Substitutions in a minibinder against an SH2 domain-containing protein

The target is an SH2 domain-containing protein from Actinopteri.

Target sequence: MAAALPVCYHGAMSRTECEDLLGKKNKDGAYLIRDSETIQGAMCLCVYKKRVVYTYRLLQTHNGQYTLTAGGVEETFFKNLEDLIRHYKRKNQGLAMHLRHSVKRKTVLPD

Starting binder sequence: SYKEIMKKFKKYILKIYEENIEKLKKMSDRERNKFVEKHFKEFAKKNGLPEDYEDLFILGQGLLPALLKKLEQ

This is the structural model for those sequences.
Amino acid sequence: MAAALPVCYHGAMSRTECEDLLGKKNKDGAYLIRDSETIQGAMCLCVYKKRVVYTYRLLQTHNGQYTLTAGGVEETFFKNLEDLIRHYKRKNQGLAMHLRHSVKRKTVLPD
Amino acid sequence: SYKEIMKKFKKYILKIYEENIEKLKKMSDRERNKFVEKHFKEFAKKNGLPEDYEDLFILGQGLLPALLKKLEQ
Repeated sequence: MAAALPVCYHGAMSRTECEDLLGKKNKDGAYLIRDSETIQGAMCLCVYKKRVVYTYRLLQTHNGQYTLTAGGVEETFFKNLEDLIRHYKRKNQGLAMHLRHSVKRKTVLPD
Repeated sequence: SYKEIMKKFKKYILKIYEENIEKLKKMSDRERNKFVEKHFKEFAKKNGLPEDYEDLFILGQGLLPALLKKLEQ
């Protein structure tokens, strides 16, 4: 049984598609999670601020924990994606913009 | 290897940031992001990687705020 993924997980989505979607939304703090284009099994957390999409590598460790890597964010490990998202909804946790507006995956797309 | 190319890029991009730091301090977020975009694509091209090689962008985009924050002391 696959673990439940948050509604903001969009699966296979290119960086360009993500930038277009978040740019159209045009809300600071709009965010989503997508698959990495380059690292199999990895994901990206993407958050919008002032016409820039900031992208963070989201990895799952061998222990099944989640963390953001690269980009000056201090490593913190979470049991699941919901805890990770809840943490980064708080201000001043190291992101260019804290998470505010979950961009939900459209229901017409495959889960 | 992936590790070697990422290490090479980190050295490359940090040198560029340091050489242009005074300009970068005056830039908006959008201008800084375009600067990062330009230089990671040039590196990718020089090294036979796809021009949109995302891992370079992610590293470069993250390194710049960290560098600027370090210099604000």

Every structure and every change in binding described here is a computational prediction, unconfirmed by measurement.

1. Problem: Is the binder predicted to bind the target better with D29W, N33S and E37A? Solution: No, far worse. In the binder's second helix, D29 hydrogen-bonds to target Y54, N33 rests against target V52, and E37 forms a salt bridge with target R15. The mutant cannot be placed reliably on the target. Losing both acids may matter, but no substitution is isolated. The starting design remains the template, meaning the best design so far, on which each mutant is built.

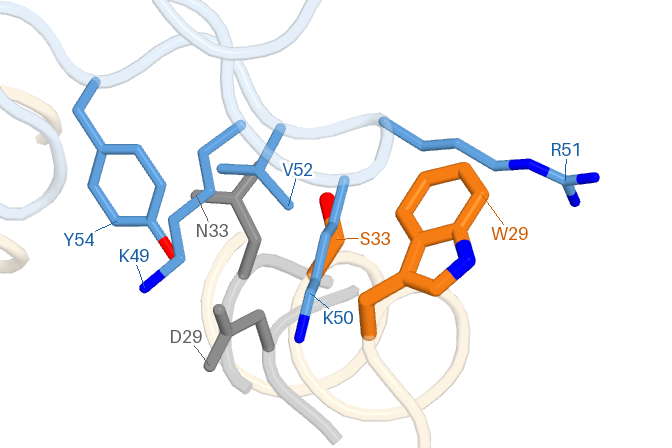
D29W and N33S, laid onto the template's pose near target K49, V52 and Y54, with old side chains gray, new ones orange and target residues blue. These views use one predicted model apiece and draw its polar contacts as dashes; the description keeps to bonds found in a majority of the models.

2. Problem: Are K25M and R30E predicted to render the binder less effective at binding the target? Solution: No, more effective. Binder R30, in the second helix, holds a positive charge against target R51. E30 keeps the contact and turns repulsion into a salt bridge, the likely source of the gain. Position 25, in the first helix, makes no lasting target contact as either residue. Both substitutions enter the template.

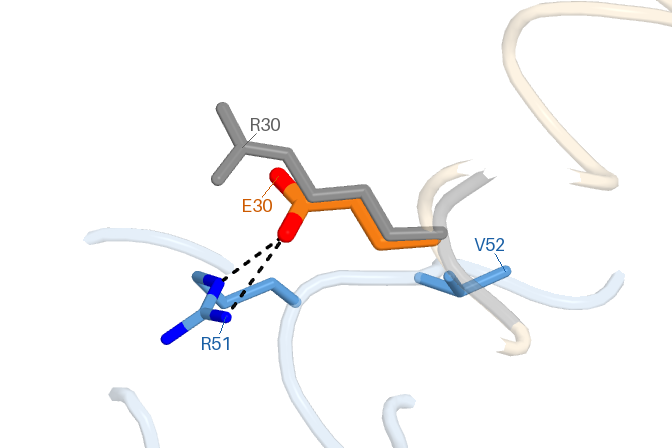
R30E beside target R51 and V52.

3. Problem: Do F40D, D55S and Q61T weaken the predicted interaction between binder and target? Solution: Yes, greatly, and the mutant's placement is uncertain. Binder F40, in the second helix, only grazes target R15. In the third helix, D55 hydrogen-bonds to target T38 and pairs with target R57, while Q61 hydrogen-bonds to the backbone of target V53 and T55. Serine lacks the charge and threonine probably lacks the reach to copy these interactions. The template stays.

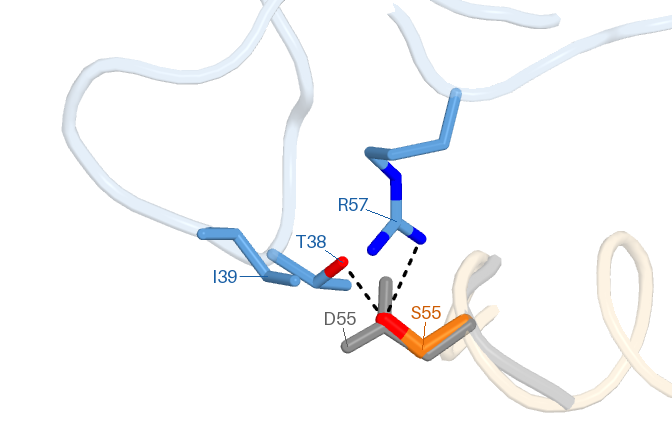
D55S near target T38, I39 and R57.

4. Problem: Is the binder expected to bind better with F40Y and E54V? Solution: No, far worse, with no dependable model of the complex. Binder E54, in the third helix, forms a salt bridge with target R34 and hydrogen-bonds to target S36 and the backbone of target E37. Valine's side chain can do none of this, which seems more consequential than adding a hydroxyl to the peripheral F40. The template is unchanged.

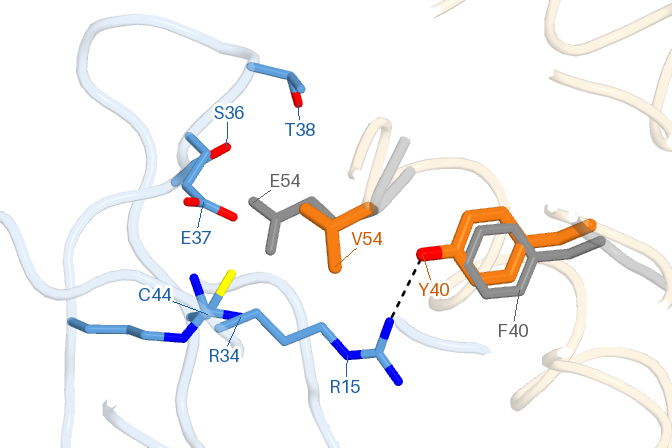
E54V and F40Y with target R15, R34, S36 and E37.

5. Problem: Do E30W and D55G render the binder less effective in the predictions? Solution: No; about equally effective. Binder W30 gives up the salt bridge to target R51 but lies against both R51 and V52. Binder G55 loses the bonds to target T38 and R57, while binder Y2 now touches target I39 and hydrogen-bonds to R57. These new contacts may compensate, so D55 is not indispensable. Neither substitution is kept.

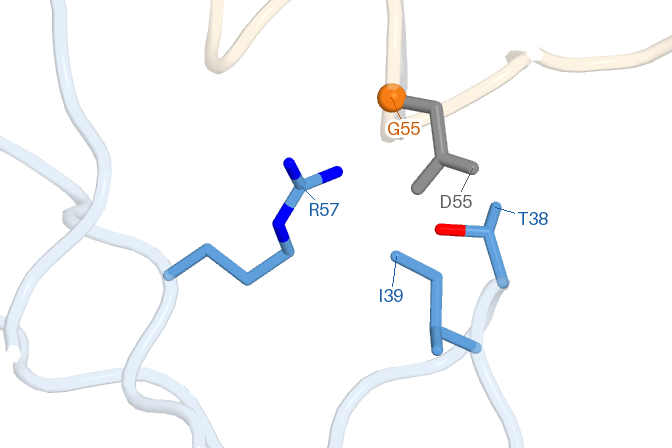
D55G near target T38, I39 and R57.

6. Problem: Are E54R and F57M predicted to weaken the interaction? Solution: Yes, severely, leaving no trustworthy pose. E54R puts a positive charge where the binder's acid pairs with target R34, so repulsion is plausible. F57M also removes the third-helix ring that lies against target R15, and the two effects cannot be separated. The template stands.

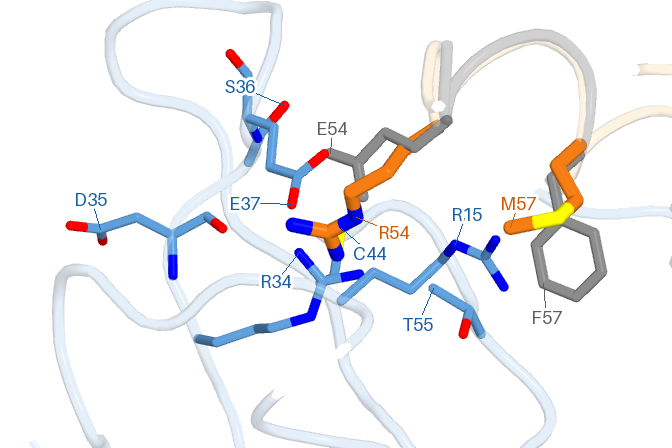
E54R and F57M, laid onto the template's pose near target R15, R34, S36 and E37.

7. Problem: Does the binder bind better in the model with E37R, F40Y and Y53V? Solution: No, worse. Binder R37 brings like charge to target R15 in place of a salt bridge, and binder F57 loses its contact with that arginine. Binder Y40 makes no lasting contact, and Y53V, in the loop before the third helix, gives up contact with target T38. New contacts from binder D29 to target K49 and K50 apparently cannot compensate. The mutant is dropped.

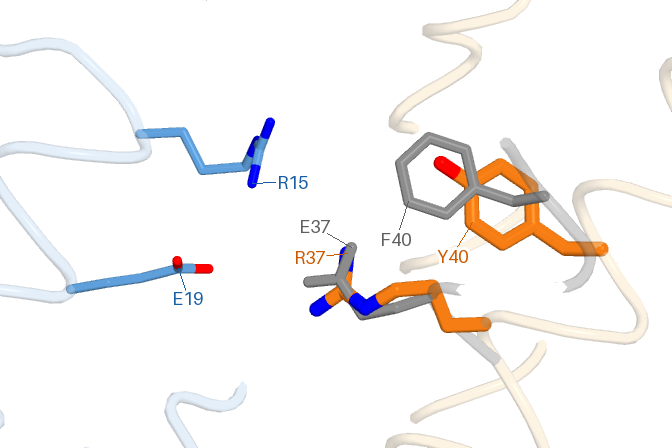
E37R and F40Y near target R15 and E19.

8. Problem: Are E54I and D55E expected to make the binder less effective? Solution: Yes, much less, and the binding arrangement is unresolved. D55E keeps its charge on a longer side chain, whereas E54I removes the binder's carboxylate facing target R34 and S36. The latter is the likelier cause, since it offers a hydrocarbon to a polar site. The template is retained.

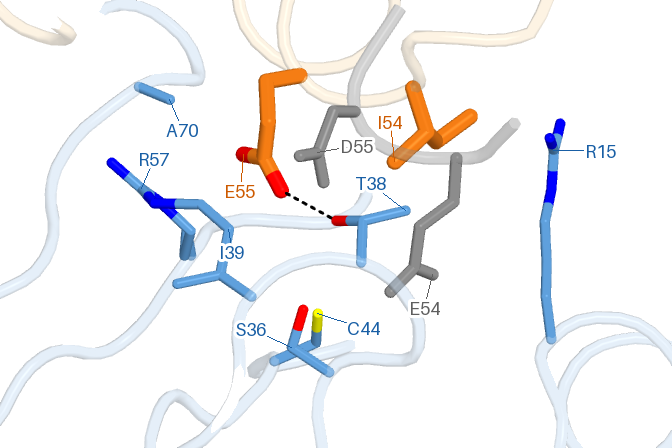
E54I and D55E with target R15, S36, T38 and R57.

9. Problem: Do F40L, F57I and Q61I weaken the computed interaction? Solution: Yes, greatly. Binder I57 still meets target R15 and binder I61 still meets target Y54, but isoleucine cannot make glutamine's hydrogen bonds to the target backbone. Binder L40 makes no lasting contact, and binder E37 loses its bridge to R15, although binder D29 gains target K49 and K50. Nonpolar contact seems a poor replacement for the lost polar bonds. Nothing is carried forward.

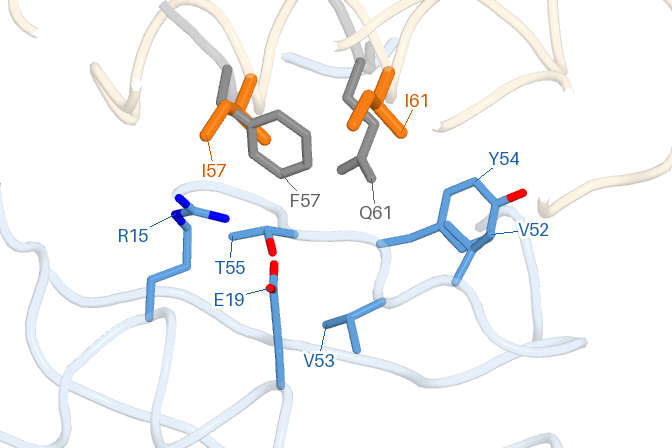
Q61I and F57I with target R15, V53, Y54 and T55.

10. Problem: Is the binder predicted to bind better with D29E and E30T? Solution: No, worse. Binder D29 only brushes the target in this template; the longer E29 reaches target K49 and K50, pairs with K49 and hydrogen-bonds to target Y54. Binder T30, however, loses both the salt bridge and the close contact with target R51. That loss may outweigh the gains, perhaps because threonine offers neither charge nor bulk. The template stays.

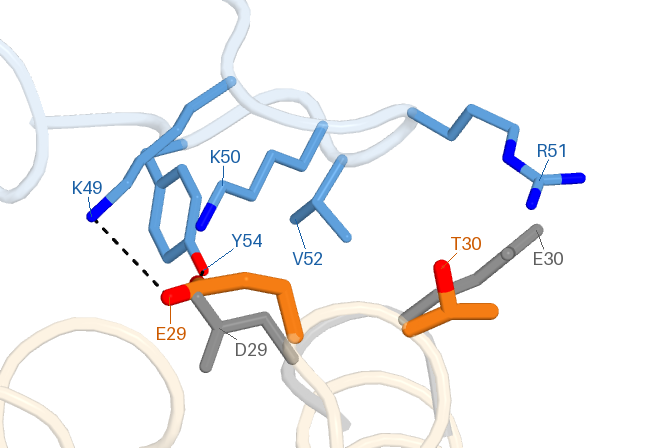
D29E and E30T with target K49, K50, R51 and Y54.

11. Problem: Do D52K and Q61S render the modelled binder less effective? Solution: Yes, far less, with no convincing placement on the target. Binder D52, in the loop, pairs with target R15, which lysine would tend to repel. Serine at binder position 61 is probably too short to bond to the backbone of target V53 and T55. Either could explain the result, and neither is kept.

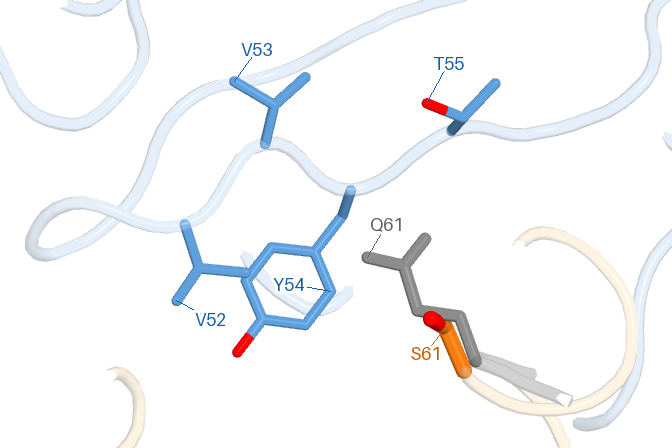
Q61S near target V53, Y54 and T55.

12. Problem: Are E37S and D55S expected to weaken the interaction? Solution: Yes, greatly. Binder S55 hydrogen-bonds to target T38 and R57 but forms no salt bridge, and binder S37 loses hold of target R15. Two acids facing arginines disappear together. Since the mutant carrying D55G holds its own, the loss at binder position 37 is suspect, though the contacts do not fully explain so large a drop. The template is unchanged.

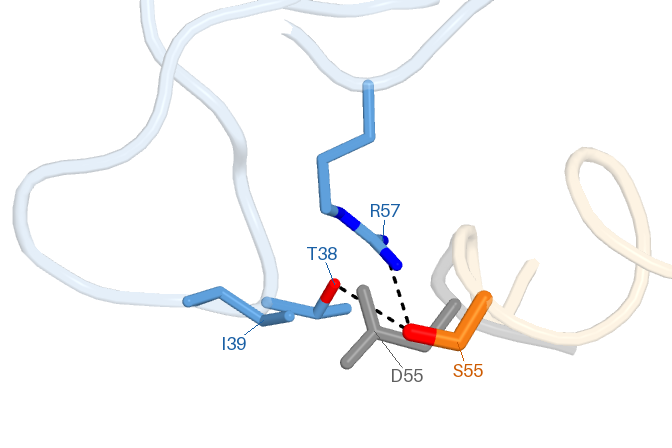
D55S with target T38, I39 and R57.

13. Problem: Does predicted binding improve with E30F, Y53R and D55N? Solution: No, it is far worse. Binder F30 touches target R51 without a salt bridge, binder R53 leaves target T38, and binder N55 only skims T38, I39 and R57. Binder E37 also loses its bridge to target R15, while binder D29 gains one to target K49. The combined loss of charge pairing is a plausible cause. The mutant is set aside.

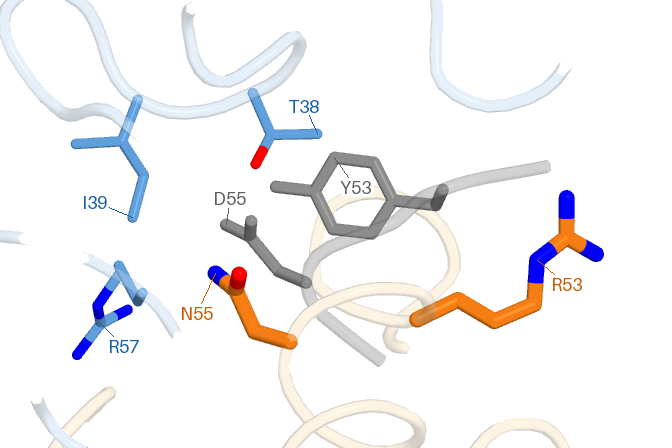
D55N and Y53R near target T38, I39 and R57.

14. Problem: Are I58T and Q61E predicted to make the binder less effective? Solution: Yes, much less, and no reliable pose emerges. Binder I58, in the third helix, sits against target T55, and threonine offers less nonpolar surface. Glutamate resembles binder Q61 in shape but lacks its amide hydrogen donor, so it probably cannot pair with the target's strand in the same way. The template stands.

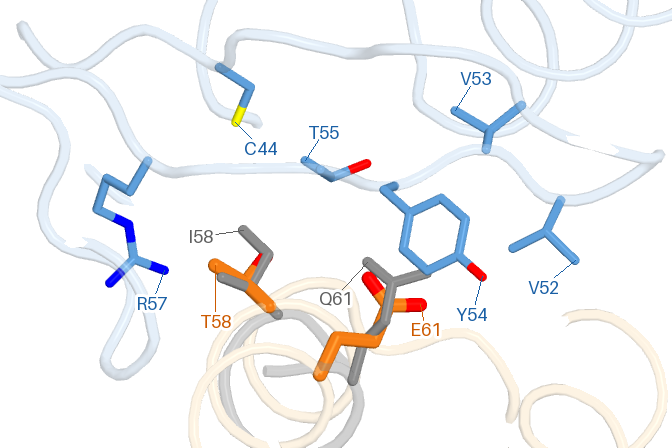
Q61E and I58T with target V53, Y54 and T55.

15. Problem: Do E30Y, D55Q and F57A weaken the modelled interaction? Solution: Yes, severely, leaving the binder's position in doubt. The mutant removes the acids facing target R51 and R57, along with the ring against target R15. The mutant with E30W and D55G tolerates losing the same acids, which casts suspicion on F57A, although the replacements differ. None is adopted.

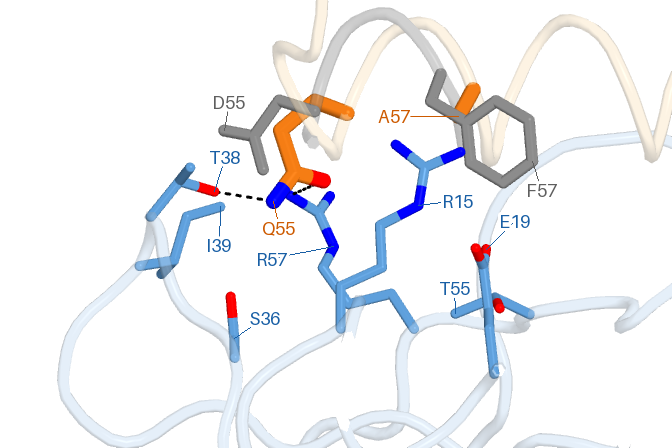
D55Q and F57A with target R15, T38 and R57.

16. Problem: Is the binder expected to bind better with F40L, E54I and G62S? Solution: No, far worse, without a credible pose. Binder F40 and third-helix G62 merely brush target R15 and G71, respectively. Removing binder E54's bonds to target R34, S36 and E37 is the likelier cause, consistent with the other E54 mutants, though serine might also crowd the interface. The template is retained.

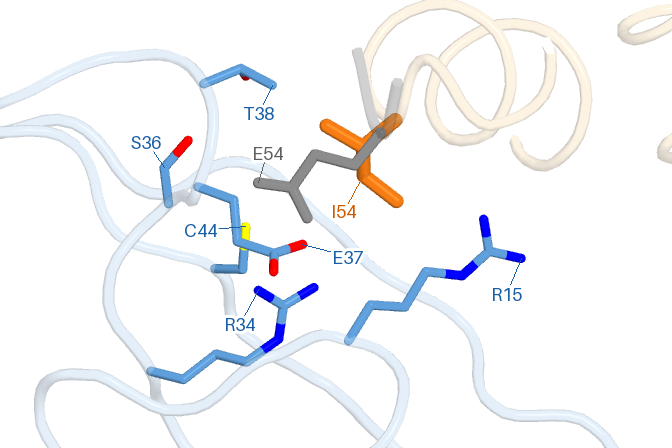
E54I with target R34, S36 and E37.

17. Problem: Do E18K, F57Y and P65L render the binder less effective in the predictions? Solution: No, more effective. Binder Y57 keeps a ring against target R15 and adds a hydrogen bond to the backbone of target V53. Binder P65 makes no lasting contact, whereas L65 nestles against target Y54 and A96 and may also steady the third helix. Position 18, in the first helix, engages the target neither before nor after. Credit cannot be divided, and all three enter the template.

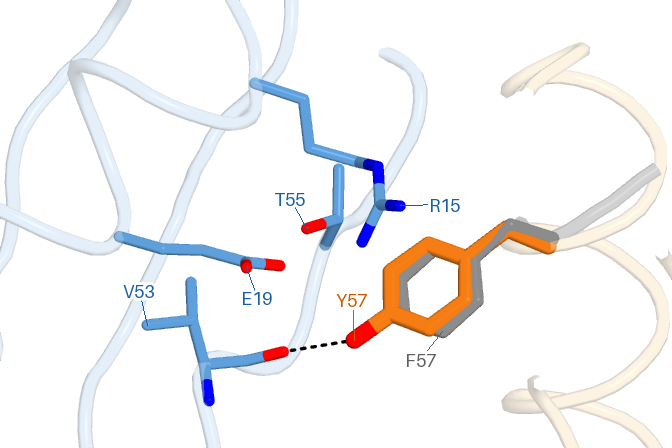
F57Y with target R15 and V53.

18. Problem: Are G60A and L71A predicted to weaken the interaction? Solution: No, it tightens. Neither third-helix position holds a target contact before or after. Elsewhere, binder D29 gains a salt bridge to target K49 and a hydrogen bond to target Y54, while binder Y57 loses its backbone hydrogen bond. Alanine favors helices more than glycine does, so an indirect effect is possible, but the contacts give no clear explanation. Both substitutions are kept.

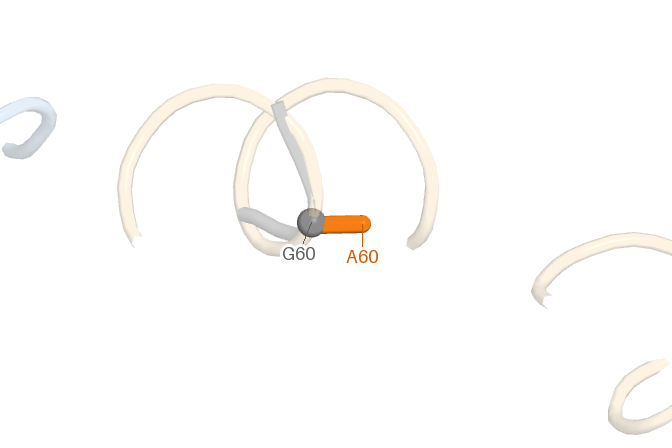
G60A, with no target residue close enough to be drawn.

The best design overall carries E18K, K25M, R30E, F57Y, G60A, P65L and L71A. It is predicted to bind far better than the starting design, and its interface is modelled with confidence.

Final binder sequence: SYKEIMKKFKKYILKIYKENIEKLMKMSDEERNKFVEKHFKEFAKKNGLPEDYEDLYILAQGLLLALLKKAEQ

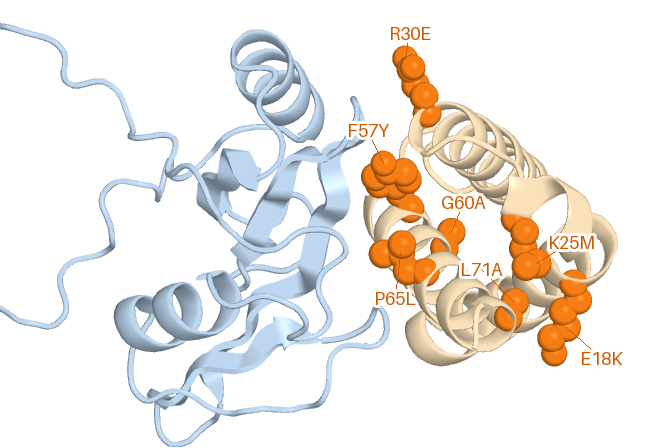
The final complex, with the target pale blue, the binder pale orange and side chains that differ from the start as orange spheres.

The predictions favor a binder that meets this target's basic residues with acids. Binder E54 faces target R34, binder E37 and D52 pair with target R15, and binder D29 pairs with target K49. Binder E30 suits target R51, although the final model shows contact without the salt bridge. Binder D55 serves target T38 and R57, but appears replaceable when other contacts compensate.

The predictions also favor glutamine at binder position 61 for the backbone of target V53 and T55, and aromatic rings at 53 and 57 against target T38 and R15. Nonpolar I58 covers target T55, and L65 covers target Y54 and A96. Binder N33 against target V52 and binder K69, bonded to the backbone of target G94, complete the interface.

Because substitutions are always combined, these preferences are inferences. The changes the predictions most consistently disfavor are replacing binder E54, Q61 or E37 and placing positive charge opposite the target's arginines.